# Substitution by substitution: a minibinder for Helicobacter Cas2

Our target is the CRISPR-associated endonuclease Cas2 from Helicobacter.

Target sequence: MEDIFMRVLVMFDMPTYTKKERRLYAKFRKYLIQDGFIMLQYSVYMRICKGVISANHHLDKISLIVPPKGHIRGLILTEKQFDNMRLLLGKPNDNQKANEPKQLTLF

Starting minibinder: SVEEFVRRFMRAARRQLRKILRAVEAGDFDRAIELAEELKIGAEIFAENLPEELEEERRRRRRR

Folding the sequences together gives this model.
């Protein structure tokens, strides 16, 4: 079994004009957080996964709960690809620093 | 459309059922239970959203 960690990036754009739409947005966001995703920036979430099979499974789980409208995109990256992400404006937030693989293995 | 919404859930649910079957075949029963719980959550969300999607479709079909 391969112990390579992957990063799963989820990006979404959902309508929020009505109260129902805002509730659906909040429920989707809550699901991601409960599933171990953290926010990189508004509507961009990331999770560390143990191997590519686990990474794909988390995207498959999202497919089960998609709302009826909007766009949701998922991308699986290696640790190196994620580390190569350029922060062209702003400062790294604490979530990015706290999501090293060692912290996910505390179980 | 409502048909597209139903088809998206159908594809995701079928994939999940295949994963459950594979877990059972492999003797990984704890995994099978986890996968089934995930499917239950997805079905609950689908059922929560379906009535309003159907009502939108009824209004659309009544317009010329």
């Amino acid at each position: 079994m391969e112990d390579i960690f992957m990063r799963v990036l989820v990006m979404f754009d959902m309508p929020t004009y009505t109260k129902k739409e805002r509730r659906l947005y909040a429920k989707f966001r809550k699901y991601l957080i409960q599933d171990g995703f953290i926010m990189l920036q508004y509507s961009v979430y990331m999770r560390i996964c143990k191997g590519v099979i686990s990474a794909n499974h988390h995207l498959d789980k999202i497919s089960l709960i998609v709302p009826p409208k909007g766009h949701i995109r998922g991308l699986i990256l290696t640790e190196k690809q994620f580390d190569n992400m350029r922060l062209l404006l702003g400062k790294p937030n604490d979530n990015q620093k706290a999501n090293e693989p060692k912290q996910l293995t505390l179980f | 459309s409502v048909e597209e919404f139903v088809r998206r859930f159908m594809r995701a649910a079928r994939r999940q059922l295949r994963k459950i079957l594979r877990a059972v075949e492999a003797g990984d029963f704890d995994r099978a239970i986890e996968l089934a719980e995930e499917l239950k959550i997805g079905a609950e969300i689908f059922a929560e959203n379906l009535p309003e999607e159907l009502e939108e479709e009824r209004r659309r079909r009544r317009r010329r």

Every structure and every effect on binding that we discuss comes from computation, not from measurement.

## 1. Arg8Val + Ile45Tyr

We begin with a substitution in each binder helix. Arg8, in helix 1, hydrogen-bonds to the backbone of target Pro68, while Ile45, in helix 2, rests against target Ile65.

Predicted affinity rises, and this mutant becomes the running best. Tyr45 spreads across target Leu24, Ile65, Val66 and Pro67 and hydrogen-bonds to the Leu24 backbone. Val8 meets target Val66, as do binder Phe5 and Phe9, although binder Glu38 loses its hydrogen bond to target His57. Fuller coverage of a nonpolar patch is a likely reason, but we cannot credit either substitution alone.

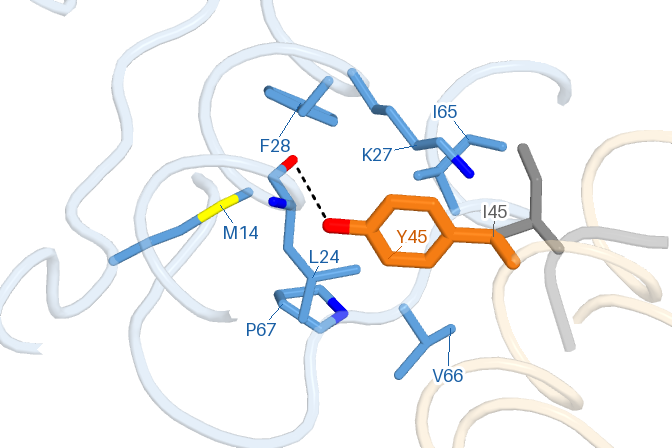
Ile45Tyr near target Leu24, Ile65, Val66 and Pro67, with the old side chain gray, the new one orange and target residues blue. In every panel, a dashed line is a polar contact in that particular model; the text counts only contacts that most of the models share.

## 2. Lys19Tyr + Arg31Thr

Now we replace two positive residues on the binder. Lys19, in helix 1, forms a salt bridge with target Asp60 and a hydrogen bond with target His57, which Arg31, in helix 2, only grazes.

The pair is predicted to impair binding severely, so we leave it behind. Tyr19 touches Asp60 and hydrogen-bonds to it, Thr31 has no lasting contact, and binder Phe5 and Phe9 come away from target Val66. The lost charges may matter, but either substitution could be responsible.

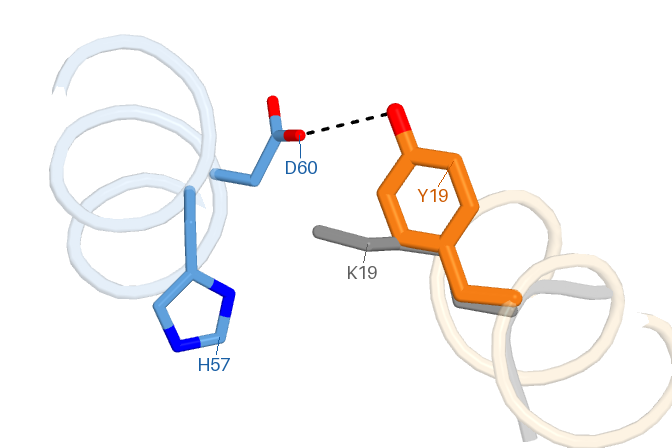
Lys19Tyr beside target His57 and Asp60.

## 3. Arg31Thr + Glu38Leu

Here Arg31, at the fringe of target His57, changes together with Glu38, a helix 2 residue that lies against target Lys61 and forms a salt bridge with it.

By the model, this mutant is far less likely to bind, and we drop it. It cannot be placed reliably on the target, so there are no new contacts to read. Leucine cannot pair with lysine's charge, which is one possible cause, but notice that Arg31Thr is common to this mutant and the previous one.

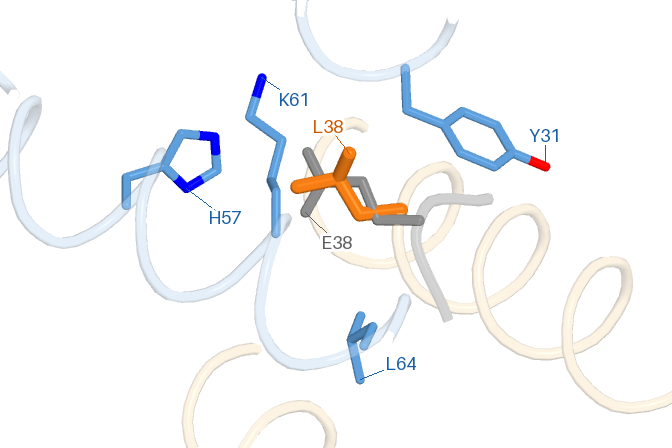
Glu38Leu with target Tyr31, His57, Lys61 and Leu64.

## 4. Val8Trp + Tyr45Lys

Let's return to the positions we changed first. In the running best, Val8 touches target Val66, and Tyr45 covers target Leu24 and the loop from Ile65 to Pro67.

Predicted affinity falls steeply, and Val8 and Tyr45 stay. Again, no trustworthy bound arrangement emerges. Lysine would bring a charge onto a largely nonpolar surface near target Lys27, and tryptophan may be too bulky for its place, but both explanations are conjecture.

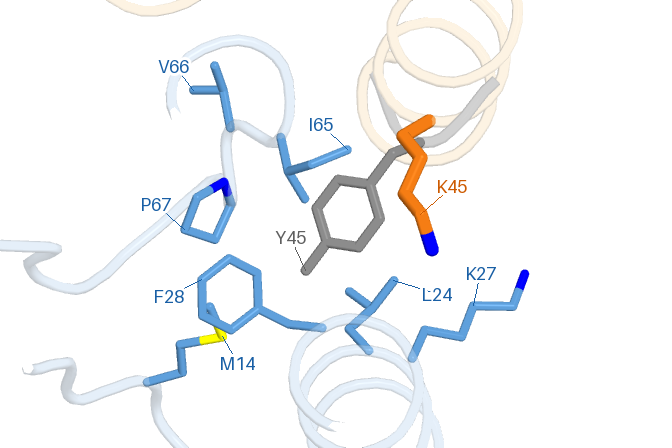
Tyr45Lys, laid onto the earlier design's pose, near target Leu24, Lys27 and Ile65.

## 5. Asn49Tyr

One helical turn beyond Tyr45, binder Asn49 touches target Leu24 and Pro68. What happens when its small amide gives way to an aromatic ring?

The substitution is predicted to improve binding, and we carry it forward. Tyr49 keeps those partners, adds target Val66 and Pro67, and hydrogen-bonds to the backbone of target Ile65. Binder Tyr45 now leans on target Lys27, while binder Phe5, Val8 and Phe9 give up Val66. The ring probably helps by spanning the space between the target's helix and its loop.

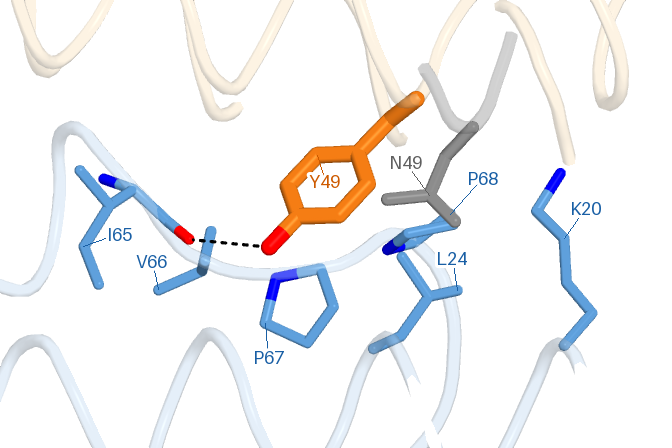
Asn49Tyr among target Leu24, Ile65, Val66, Pro67 and Pro68.

## 6. Tyr45Leu

In the new running best, Tyr45 lies against target Lys27, Tyr31 and Ile65. Leucine keeps the position hydrophobic with a branched, aliphatic side chain.

This mutant underperforms in silico, so tyrosine remains. Leu45 reaches only Ile65. Binder Tyr49 also loses its backbone hydrogen bond and its contact with target Val66, and binder Arg15 loses a hydrogen bond to target Ser63. Hydrophobicity alone seems insufficient: tyrosine reaches farther and may help seat its neighbor.

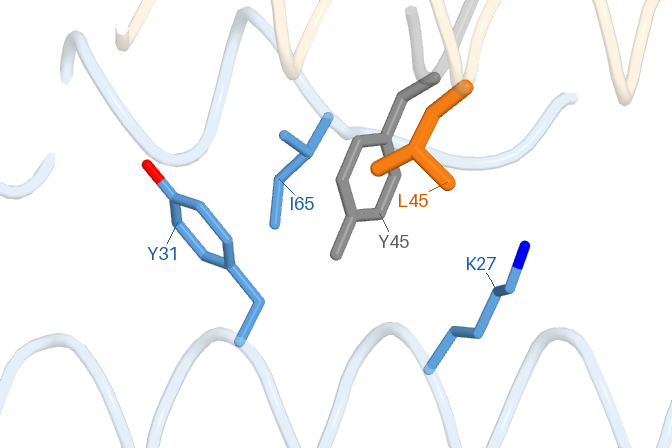
Tyr45Leu beside target Lys27, Tyr31 and Ile65.

## 7. Tyr49Met

Binder Tyr49 contacts target Leu24 and the loop from Ile65 to Pro68. Here it becomes methionine, which is long, flexible and nonpolar.

The change is predicted to diminish binding greatly and is not kept. Met49 touches just Leu24 and Pro68, as asparagine did. Binder Val8 regains target Val66, but Tyr45 slips off target Lys27. Taken together, the residues seen at position 49 suggest that a broad ring covers this loop in a way narrower side chains cannot.

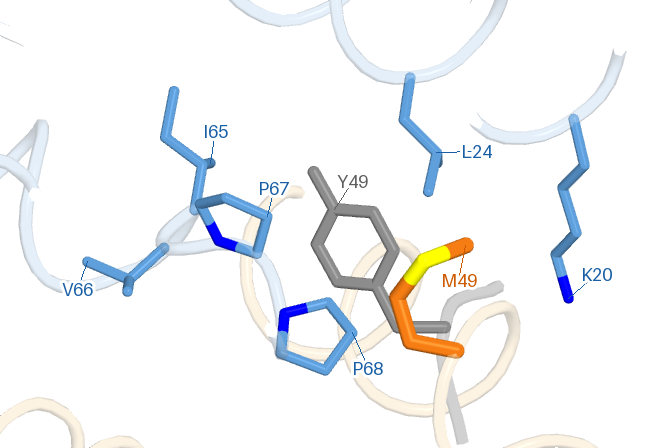
Tyr49Met with target Leu24 and the loop from Ile65 to Pro68.

## 8. Arg15Tyr + Glu38Gln

We move to the polar side of the site. Arg15, in helix 1, forms a salt bridge with target Asp60 and a hydrogen bond with target Ser63. Binder Glu38 pairs with target Lys61 and hydrogen-bonds to target His57.

Predicted affinity falls sharply, leaving the running best unchanged. Tyr15 and Gln38 still touch Asp60 and Lys61, respectively, but those salt bridges and hydrogen bonds are gone, as is binder Lys19's bond to His57. Mere contact appears a poor replacement for polar pairing, though we cannot divide the blame.

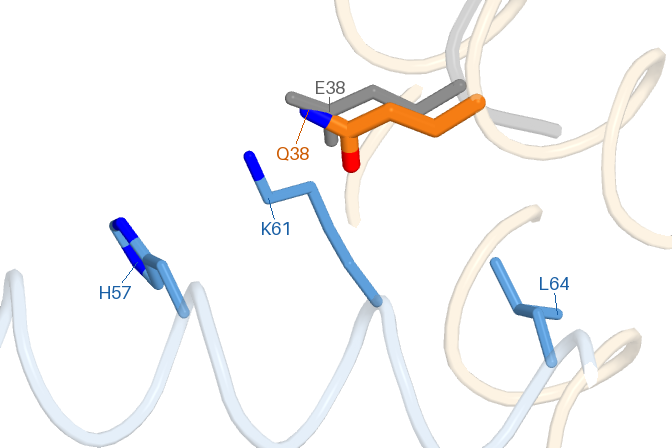
Glu38Gln near target His57, Lys61 and Leu64.

## 9. Pro51Ile

Next, isoleucine replaces Pro51, which sits within binder helix 2 and has no persistent contact with the target.

The mutant outperforms the running best in silico and takes its place. Ile51 has no persistent contact either, but the binder's nearby glutamates rearrange: Glu52 pairs with target Arg23, and Glu53 and Glu56 with target Lys20. Meanwhile Glu56 leaves target Lys69, Glu38 loses its salt bridge, and Tyr49 loses its backbone hydrogen bond. Proline lacks the backbone NH that a helix uses for hydrogen bonding, so replacing it plausibly lets this helix present its acidic side chains better.

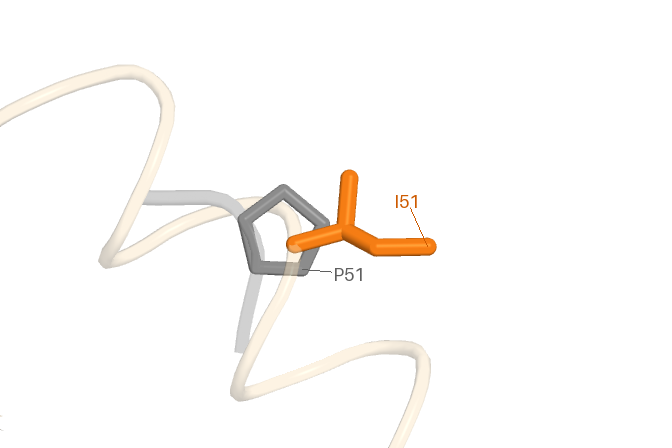
Pro51Ile, with no target residue close enough to be drawn.

## 10. Phe5Glu

Near the start of helix 1, Phe5 rests on target Pro67 and Pro68. This substitution exchanges its ring for a carboxylate.

The model rates the mutant much less likely to bind, and we retain Phe5. With no dependable complex to inspect, we can only reason from chemistry. Aromatic rings stack well against prolines, whereas glutamate prefers water, so the substitution may remove a nonpolar anchor.

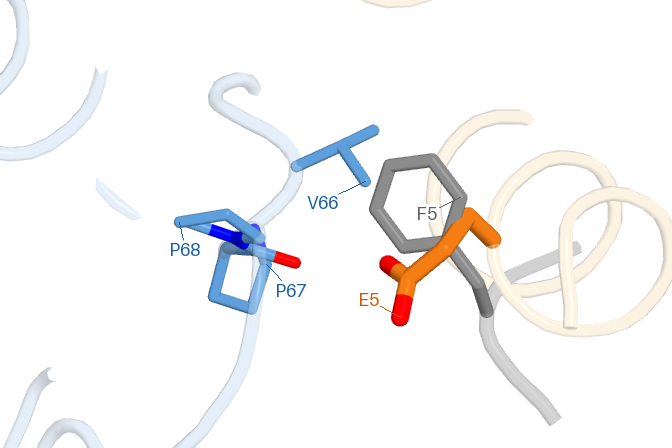
Phe5Glu beside target Val66, Pro67 and Pro68.

## 11. Gln16Met

Gln16, in helix 1, touches target Leu64. Methionine is similar in length but less polar.

Predicted affinity falls, so glutamine stays. Met16 keeps Leu64 and adds target His57, and binder Leu39 also reaches Leu64, while binder Arg15 stops lying against target Asp60. Disturbing Arg15 may outweigh the gains, although the contacts do not settle the matter. Added nonpolar contact, we see, need not make a better design.

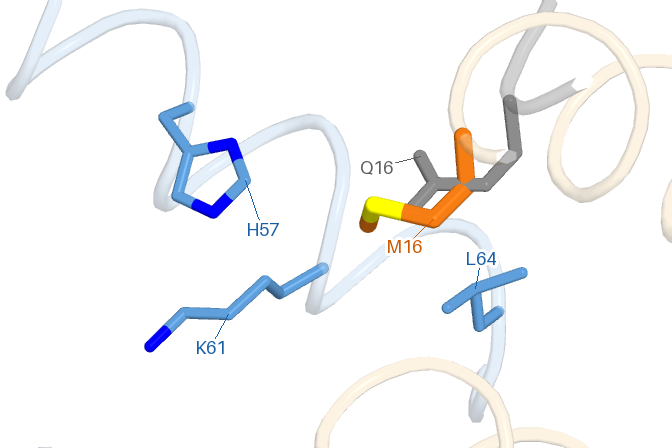
Gln16Met with target His57, Lys61 and Leu64.

## 12. Ile41Thr

Ile41, in helix 2, just brushes target Ile65. Threonine is similarly branched, but smaller and polar.

Predicted binding is essentially unchanged, and the running best keeps isoleucine. Thr41 makes the same glancing contact, which suggests that neither side chain contributes much to the interface.

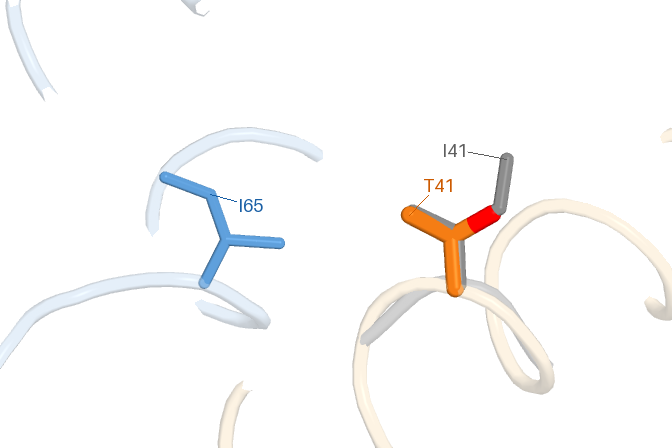
Ile41Thr near target Ile65.

## 13. Glu38Pro

Binder Glu38 currently hydrogen-bonds to target His57 and lies along target Lys61. In this mutant it becomes proline.

The substitution is predicted to impair binding heavily, and we set it aside. Pro38 still touches Lys61, and binder Ile41 picks up target Tyr31, but the bond to His57 disappears. That loss is a likely cause, and proline may also strain helix 2.

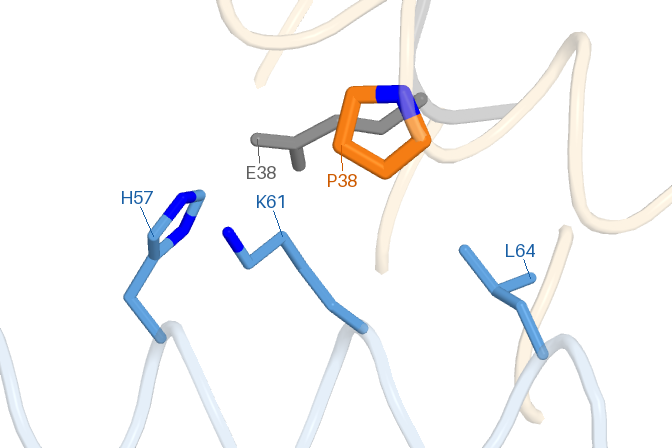
Glu38Pro beside target His57, Lys61 and Leu64.

## 14. Arg15Lys + Gly42Ala

Binder Arg15 engages target Asp60 through a salt bridge and target Ser63 through a hydrogen bond. Gly42, in helix 2, lies just within reach of target Leu64 and Ile65. One substitution preserves a charge, and the other adds a methyl group.

In silico, the pair underperforms by a wide margin, and neither is kept. Lys15 holds the salt bridge but misses Ser63, while Ala42 presses against Leu64. Arginine's branched tip may be needed to reach both partners, or the methyl may crowd a close approach. We cannot tell which.

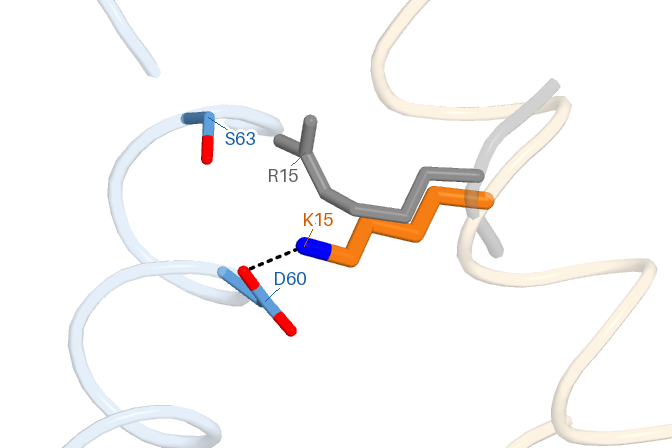
Arg15Lys with target Asp60 and Ser63.

## 15. Ile41Met + Glu52Lys

Both substitutions here lie in helix 2. Ile41 skims target Ile65, while Glu52 rests against target Lys20 and forms a salt bridge with target Arg23.

Predicted affinity falls a long way, and the running best stands. Met41 reaches target Tyr31, but Lys52 puts a positive charge close to Arg23. Turning attraction into repulsion is the more obvious explanation, though methionine's share is not isolated.

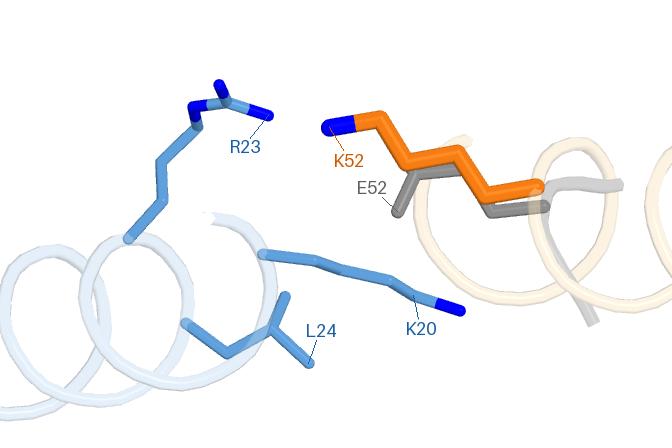
Glu52Lys near target Lys20, Arg23 and Leu24.

## 16. Glu53Ala

The next binder residue, Glu53, pairs with target Lys20 and touches target Pro68. Alanine trims it to a methyl group.

This is predicted to diminish binding markedly, so glutamate remains. Ala53 has no stable contact, and binder Glu56 switches from Lys20 back to target Lys69. Because alanine suits helices well, the cost probably comes from the lost interactions, especially the charge pairing around Lys20.

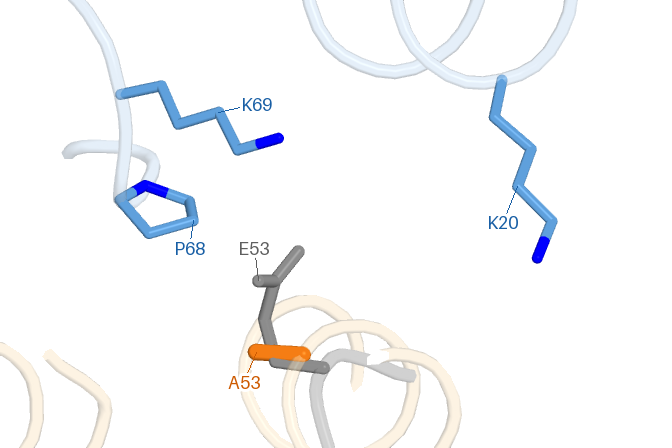
Glu53Ala among target Lys20, Pro68 and Lys69.

## 17. Lys19Tyr

We meet Lys19Tyr again, now by itself. In the running best, Lys19 forms a salt bridge with target Asp60.

The mutant performs about the same in silico, and we stay with lysine. Tyr19 lies against Asp60 and hydrogen-bonds to it, apparently a fair exchange for the salt bridge. This casts suspicion on Arg31Thr in mutant 2, though the binder has changed since then and Arg31's faint contact does not explain such a large effect.

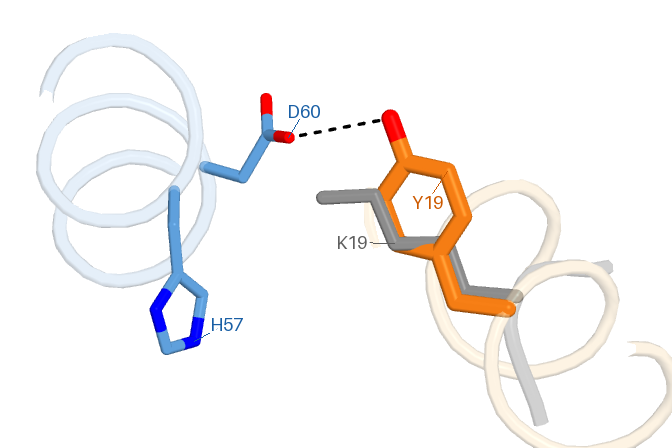
Lys19Tyr with target His57 and Asp60.

## 18. Phe5Trp + Glu38Leu

Binder Phe5, which sits on target Pro67 and Pro68, gets a larger ring. Binder Glu38, which hydrogen-bonds to target His57 and touches target Lys61, becomes nonpolar.

By the model, binding is far less likely, and the pair is discarded. No convincing placement on the target emerges. Leucine's side chain cannot make the hydrogen bond, and tryptophan may fit poorly, but we cannot judge either separately.

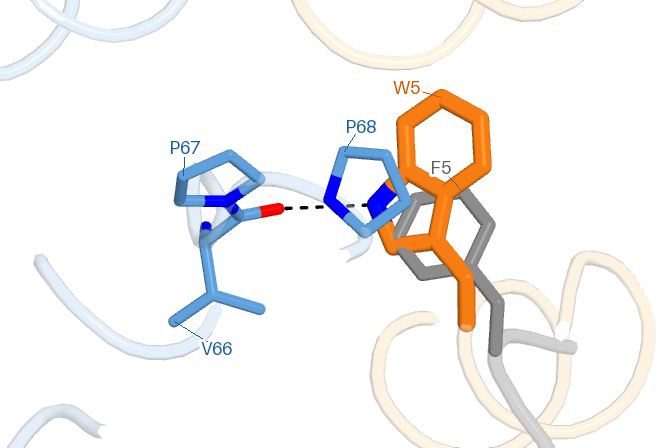
Phe5Trp near target Val66, Pro67 and Pro68.

## 19. Glu38Thr

Now Glu38, the binder's partner for target His57 and Lys61, becomes threonine, which is polar but short and uncharged.

Predicted affinity falls substantially, and we keep glutamate. Thr38 touches Lys61 without bonding to His57, just like glutamine and proline. The position seems to need glutamate's combination of reach and negative charge. The hydrogen bond may be only part of the story, since mutant 1 advances despite losing it.

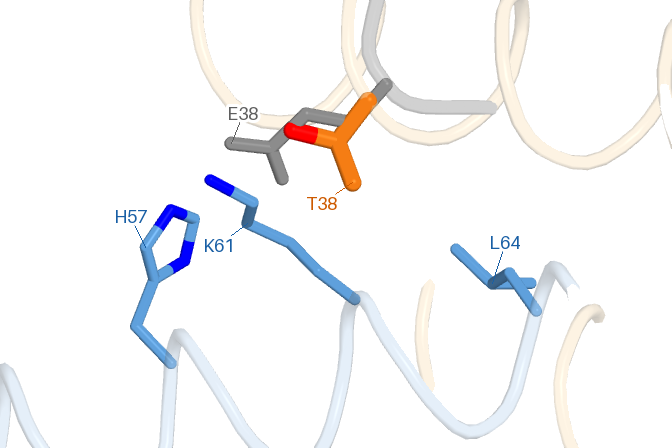
Glu38Thr beside target His57, Lys61 and Leu64.

## What this target wants from a binder

Our overall best is mutant 9, which carries Arg8Val + Ile45Tyr + Asn49Tyr + Pro51Ile and far outperforms the starting design in silico.

Final sequence: SVEEFVRVFMRAARRQLRKILRAVEAGDFDRAIELAEELKIGAEYFAEYLIEELEEERRRRRRR

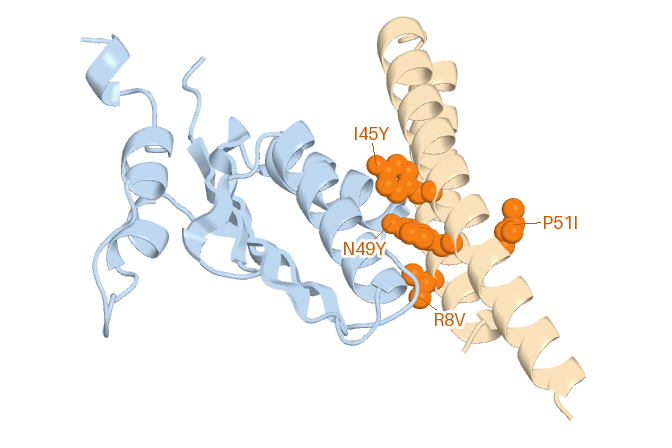
The whole final complex, with the target pale blue, the binder pale orange and side chains that differ from the start as orange spheres.

First, the predictions favor aromatic coverage of the target's loop from Ile65 to Pro68 and the neighboring Leu24 and Lys27. Binder Phe5, Tyr45 and Tyr49 provide it. Glutamate at 5, leucine at 45 and methionine at 49 each lower predicted affinity.

Second, they favor matched polar partners around that patch. On one side, binder Arg15 links target Asp60 and Ser63, and binder Glu38 meets target His57 and Lys61. Nearby, binder Ala12 and Gln16 lie against target Leu64, with glutamine preferred over methionine at 16. On the other side, binder Glu48, Glu52, Glu53 and Glu56 complement the target's positive Lys27, Arg23 and Lys20. There is some freedom at binder position 19, which accepts lysine or tyrosine, and at 41, which accepts isoleucine or threonine.

Finally, they favor keeping proline out of helix 2, even at position 51, which has no steady contact of its own. They argue against replacing Glu38 or removing the negative charges that face target Lys20 and Arg23. They also suggest caution with binder Arg15, Arg31 and Gly42, although the evidence there comes only from paired substitutions.